Reading binder variants against an Aeromonas LprI-like protein

The target is the lysozyme inhibitor LprI-like N-terminal domain-containing protein from Aeromonas.

Target sequence: MKRLSFALFFISLSVFSNTDRNCDISAPSTNLAACYESKSKQADAELNKTYNNLKSTLLSSGYDKQSKEKYWSQLVQSQRYWIKLRDAQCYARGAFFEDSSIAQLIEIKKCLMNITKERVFFLNNEIQFIHDLP

Starting minibinder sequence: SENKEIAKELIKALEELLEKLAKDKPKKAAFYQNKVDRVKSLNEEGDDLVLAQLENILDKIEDYAEEEGAEQELIDEARRLLDIVRQVLEENQ

The structures and binding outcomes here are all computed predictions, with no measurements behind them.

Does L89E cost the starting design, our first template, anything in binding?

Prediction: Yes, it loses some binding. The swap replaces a leucine in the binder's fourth helix with a charged glutamate. Neither design can be placed reliably on the target, so there are no contacts to explain the difference. The template keeps Leu89.

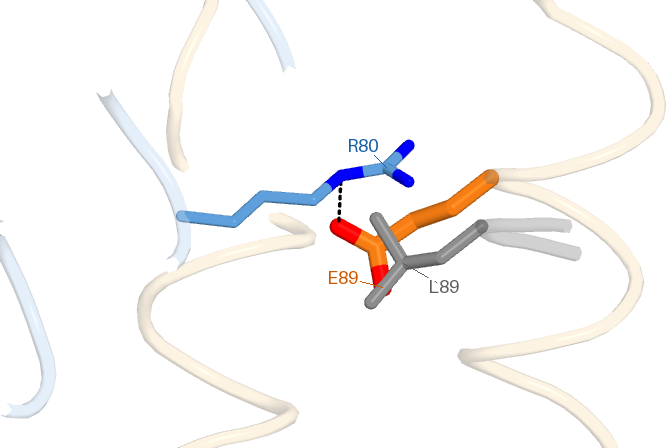
L89E near target Arg80, with the old side chain in gray, the new one in orange and target residues in blue. The close-ups each come from a single predicted structure, whose polar contacts are dashed; only those that persist from model to model count as bonds in the text.

Would Q53Y+Q93F disrupt binding to the target?

Prediction: No, it greatly enhances binding. The binder now takes up a well-defined position, with Tyr53 in its third helix resting against target Ile83 and its terminal Phe93 against target Trp72 and Val76. Aromatic rings plausibly cover these nonpolar side chains better than glutamines do, though the pair cannot tell us which swap matters more. This variant becomes the template.

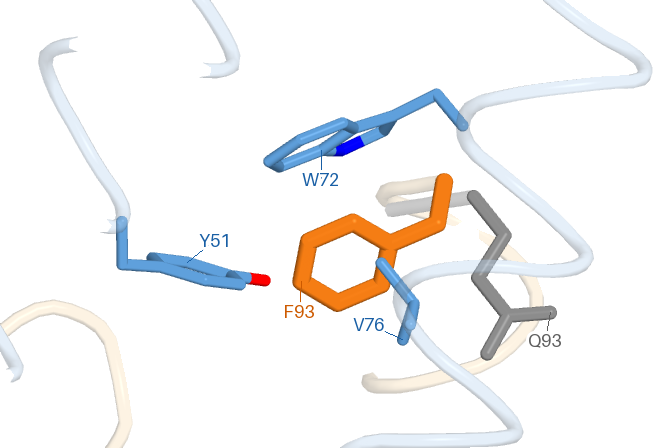
Q93F with target Tyr51, Trp72 and Val76, the old binder overlaid on the new pose.

What is the verdict on K35R+F93Q: tighter, looser or the same binding?

Prediction: About the same. In the binder's second helix, Arg35 keeps the lysine's salt bridge to target Asp87 and its contact with target Tyr91. Gln93 leaves target Trp72 but still meets Val76 and adds a hydrogen bond to Gln77. Binder Lys27 also picks up target Glu98 and Ser100. The terminal ring seems dispensable in this combination, and the template is unchanged.

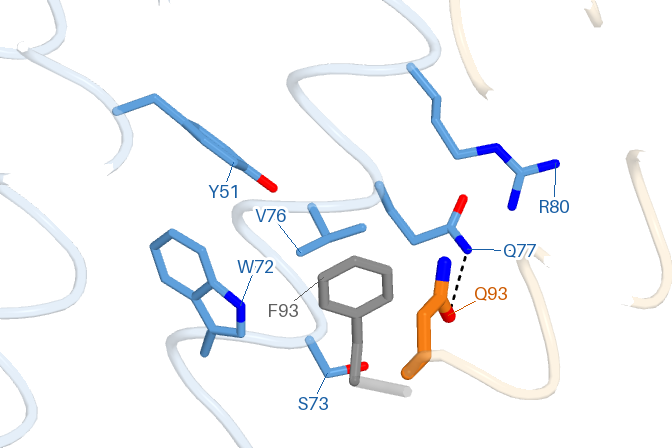
F93Q among target residues including Trp72, Ser73, Val76 and Gln77.

Would one expect K35R alone to bind less well than the template?

Prediction: Yes, weaker binding is expected. Arginine again engages target Asp87 and Tyr91, so its own contacts do not explain the drop. Elsewhere, binder Lys27 and Lys28 gain salt bridges, while binder Arg38 leaves target Lys41 and binder Asn56 leaves target Ile83. Even a swap that preserves charge can carry a cost, and Lys35 stays.

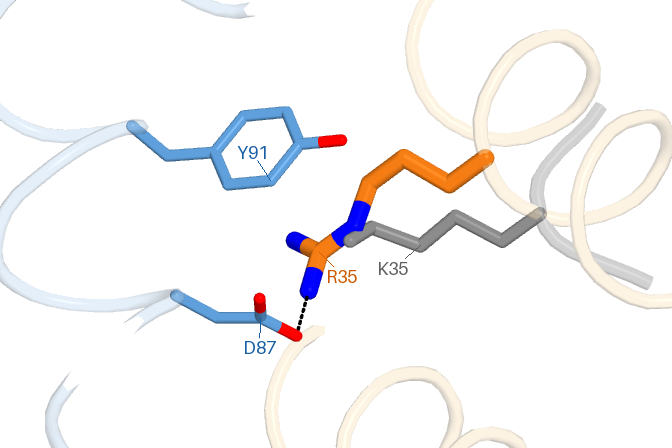
K35R beside target Asp87 and Tyr91.

Does L49M+F93Q favor or disfavor binding?

Prediction: It disfavors binding. Leu49, in the binder's third helix, nestles against target Leu47, Tyr51 and Gln79; methionine keeps the first two but trades Gln79 for Asn48. Binder Gln93 gives up target Trp72, retains Val76 and hydrogen-bonds to Ser73. A poorer nonpolar fit at either site could be responsible, and neither swap is kept.

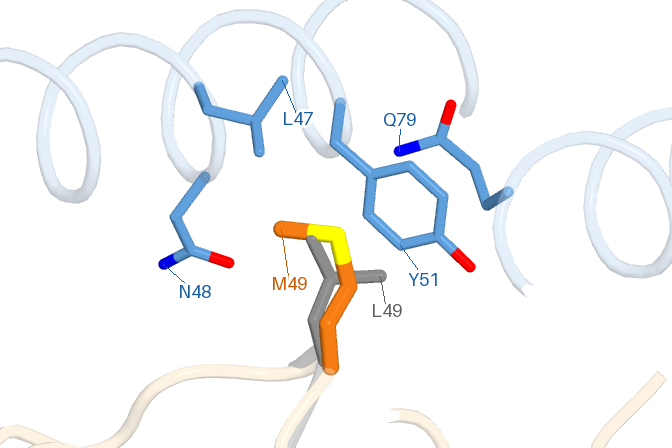
L49M with target Leu47, Asn48, Tyr51 and Gln79.

Is there a binding cost to D47N?

Prediction: Yes, binding weakens. This binder loop residue lies against target Asn48 whether it is aspartate or asparagine. Around it, binder Asp48 loses touch with target Tyr51, and binder Arg38 shifts from target Lys41 to Ser40. Since the swap removes a charge while keeping much the same shape, the carboxylate may help organize this part of the binder. Asp47 remains.

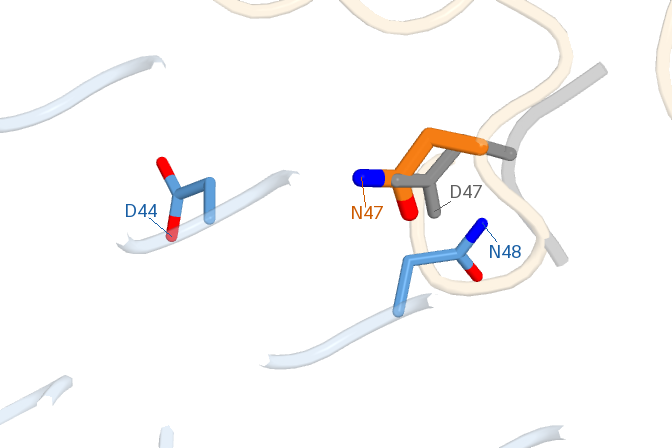
D47N near target Asp44 and Asn48.

Would D47R disrupt binding?

Prediction: Yes, severely. Where the aspartate rested on target Asn48, the loop now carries a long, positive side chain, and the binder no longer has a dependable placement. Reversing the charge does more harm than removing it, which suggests a preference for an acid here, although arginine's bulk may contribute. The template stands.

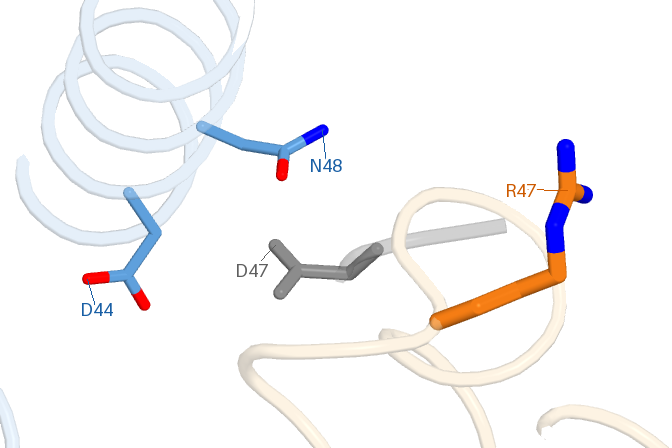
D47R overlaid on the template's pose, with target Asp44 and Asn48.

Is binding with L42E+E55F tighter, looser or the same?

Prediction: Much looser. In the template, Leu42 in the second helix only grazes target Asp44, while Glu55 in the third forms a salt bridge with target Arg80. The variant yields no trustworthy complex. One swap puts an acid near another acid and the other removes a charge pair, so either could hurt. Both are dropped.

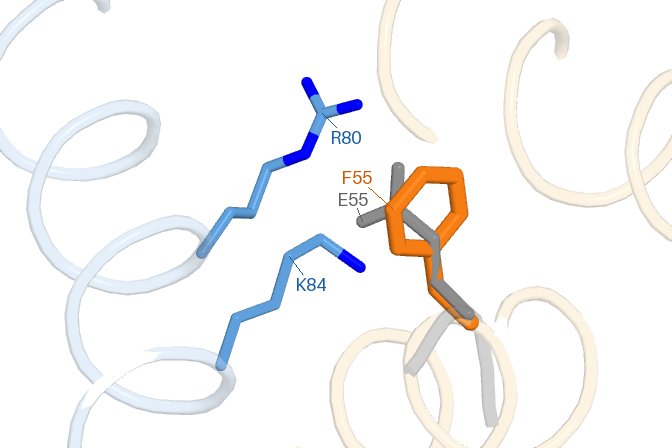
E55F overlaid on the template's pose, with target Arg80 and Lys84.

Should we anticipate that D47A+Y53Q binds less well than the template?

Prediction: Yes, far weaker binding is anticipated. Ala47 still touches target Asn48, but Gln53 merely brushes target Ile83 and Arg86, where tyrosine sat firmly on Ile83. Binder Asp48 also loses its hydrogen bond to target Asn52, and binder Asn56 its contact with target Lys84. Reduced nonpolar cover and a disturbed loop may both contribute. Neither swap goes forward.

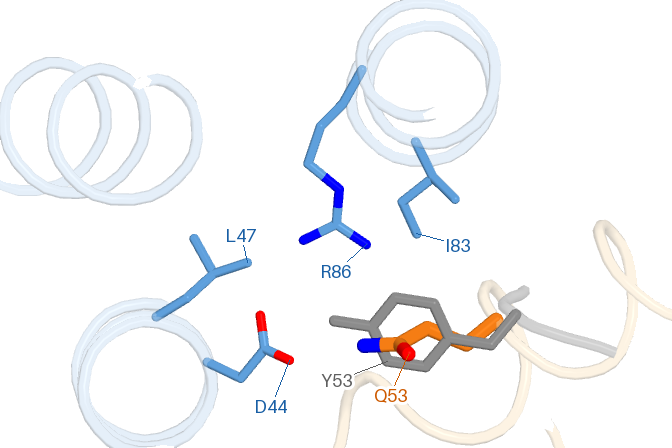
Y53Q with target Asp44, Leu47, Ile83 and Arg86.

Does L49K work for or against binding?

Prediction: Strongly against. With lysine replacing the leucine that met target Leu47, Tyr51 and Gln79, no reliable binding arrangement emerges. A likely reason is that a charged group must shed water to enter this largely nonpolar patch, and none of those partners offers an opposite charge in return. Leu49 stays.

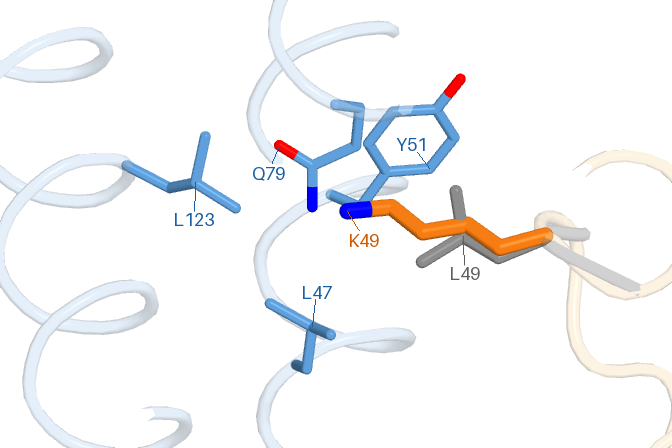
L49K overlaid on the template's pose, with target Leu47, Tyr51, Gln79 and Leu123.

Does E55Q cost us anything in binding?

Prediction: Yes, a great deal. Glutamine is nearly the size of glutamate and can still hydrogen-bond, but it cannot form the salt bridge to target Arg80, and the binder's position becomes uncertain. So modest a swap, made alone, points to the negative charge as the important feature. The template retains Glu55.

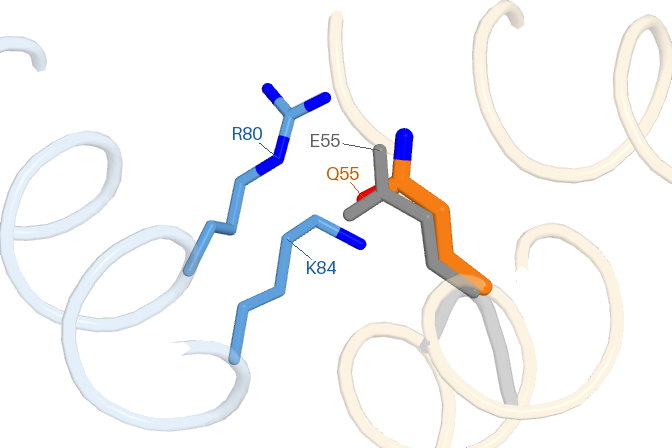
E55Q overlaid on the template's pose, beside target Arg80 and Lys84.

Would D48N+L49M disturb binding?

Prediction: No, binding looks about the same. The binder's new loop asparagine does what the aspartate did, making a backbone hydrogen bond with target Asn48, touching Tyr51 and hydrogen-bonding to Asn52. None of this requires a charge. Met49 again meets target Leu47, Asn48 and Tyr51, and binder Phe93 gains a contact with target Glu69. Methionine thus seems tolerable in this pairing, but the template does not change.

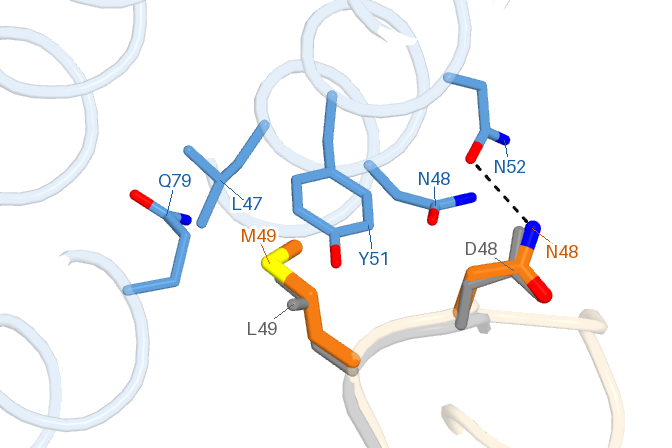
D48N+L49M with target Leu47, Asn48, Tyr51, Asn52 and Gln79.

What is the verdict on Y53Q+L89I: tighter, looser or the same?

Prediction: Much looser. Gln53 still touches target Ile83, and Ile89 lies against target Arg80 as leucine did, so these contacts explain little. Binder Arg38 moves away from one positive target residue, Lys41, and toward another, Arg86. Both variants that remove Tyr53 fare very poorly, suggesting that its ring matters, but each carries a second swap. The template is kept.

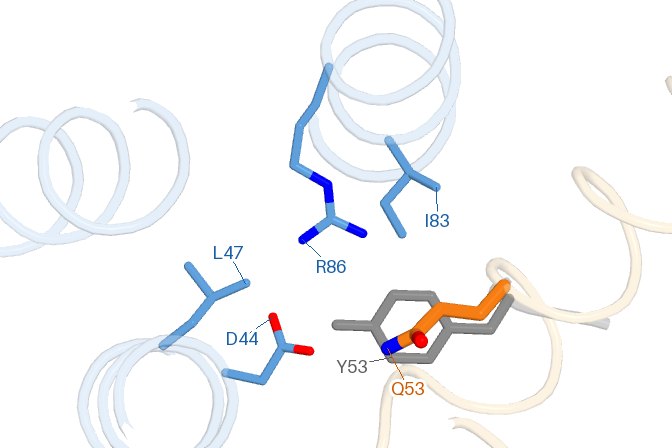
Y53Q near target Asp44, Leu47, Ile83 and Arg86.

Would one expect the E55W variant to bind less well than the template?

Prediction: Yes, much weaker binding is expected. Tryptophan can stack against arginine in other settings, but here it removes the salt bridge to target Arg80 and leaves no convincing complex. Phenylalanine, glutamine and tryptophan differ widely in shape, so their shared lack of negative charge is the simplest explanation. Glu55 stays.

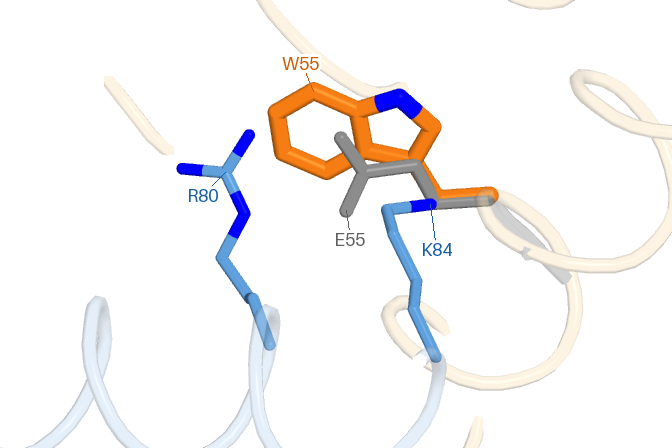
E55W overlaid on the template's pose, near target Arg80 and Lys84.

Does N56S favor or disfavor binding?

Prediction: It favors binding. Serine in the binder's third helix keeps the asparagine's hydrogen bond to target Asp87 and its contact with Lys84, while giving up Ile83. Binder Lys27 gains a salt bridge to target Glu98 and a backbone hydrogen bond with Ser100. The charge of binder Arg38 no longer crowds target Lys41, although binder Lys35 loses its bridge to target Asp87. The smaller side chain may let the binder settle more comfortably. This variant becomes the template.

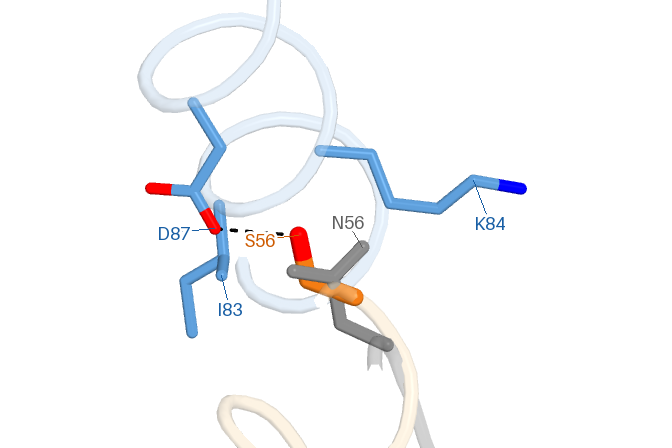
N56S with target Ile83, Lys84 and Asp87.

Is any binding lost with K28E+F31G?

Prediction: Yes, a large amount. In the template's second helix, Lys28 pairs with target Asp99, while Phe31 lies against target Tyr91, Gln104 and Ile108 and makes a backbone hydrogen bond with Ser100. Neither replacement holds a lasting contact, and binder Lys27 lets go of target Glu98 and Ser100 too. Charge repulsion, the missing ring and glycine's tendency to loosen helices are all possible causes. Both swaps are set aside.

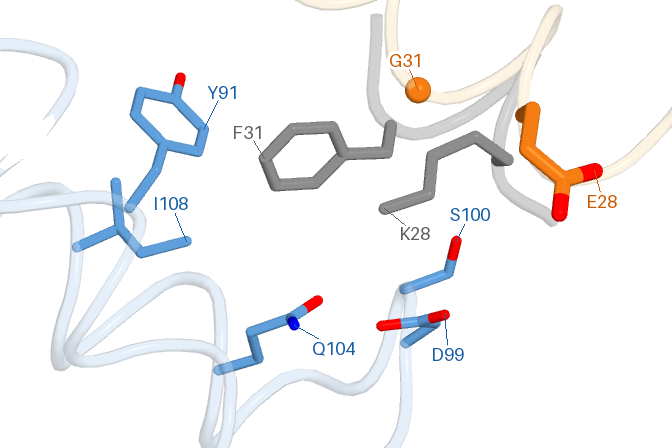
K28E+F31G with target Tyr91, Asp99, Ser100, Gln104 and Ile108.

Would E45Q disrupt binding?

Prediction: Yes, binding is weakened. Glu45 in the binder's second helix forms a salt bridge with target Lys41, whereas glutamine finds no consistent partner. Binder Ser41 also loses its hydrogen bond to that lysine, so the acid may hold it in place for both interactions. The penalty is smaller than for the same swap at position 55, and Glu45 is retained.

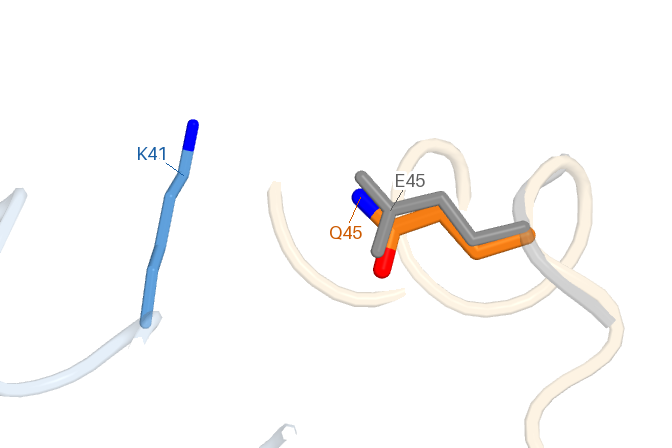
E45Q beside target Lys41.

Does L49E make binding tighter, looser or no different?

Prediction: Far looser. Glutamate replaces the leucine lodged against target Leu47, Tyr51 and Gln79, and the binder can no longer be positioned with confidence. Since charges of both signs do so poorly here, the site probably needs a nonpolar side chain. The swap is not kept.

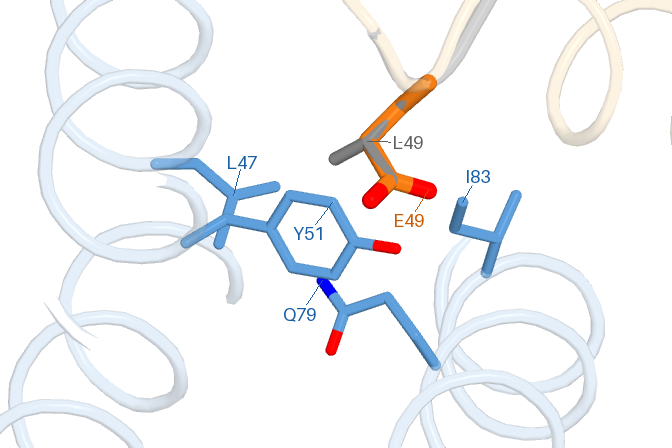
L49E overlaid on the template's pose, with target Leu47, Tyr51, Gln79 and Ile83.

The best design overall carries Q53Y+N56S+Q93F. It has a confidently modelled interface and is predicted to bind far better than the starting design.

Final sequence: SENKEIAKELIKALEELLEKLAKDKPKKAAFYQNKVDRVKSLNEEGDDLVLAYLESILDKIEDYAEEEGAEQELIDEARRLLDIVRQVLEENF

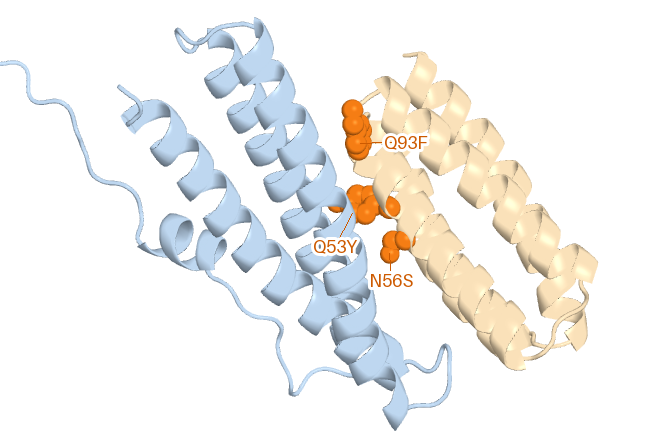
The whole final complex, with the target in pale blue, the binder in pale orange and side chains that differ from the start as orange spheres.

What, then, does this target want from a binder? The predictions most clearly favor a nonpolar side chain at binder position 49, with leucine facing target Leu47 and Tyr51, and a glutamate at 55 to pair with target Arg80. They also favor acids at 45, opposite target Lys41, and in the loop at 47, along with lysine over arginine at 35. At 56 they prefer serine, which is smaller than asparagine yet still hydrogen-bonds to target Asp87.

On the less direct evidence of paired swaps, the predictions favor binder Tyr53 over target Ile83, binder Phe31 against target Tyr91 and Ile108, and binder Lys28 beside target Asp99. Binder positions 48 and 93 look more forgiving, depending on the accompanying swap. The changes to avoid, as modelled, are a charge at 49, loss of the acid at 45, 47 or especially 55, and combinations that strip the rings from 31 or 53.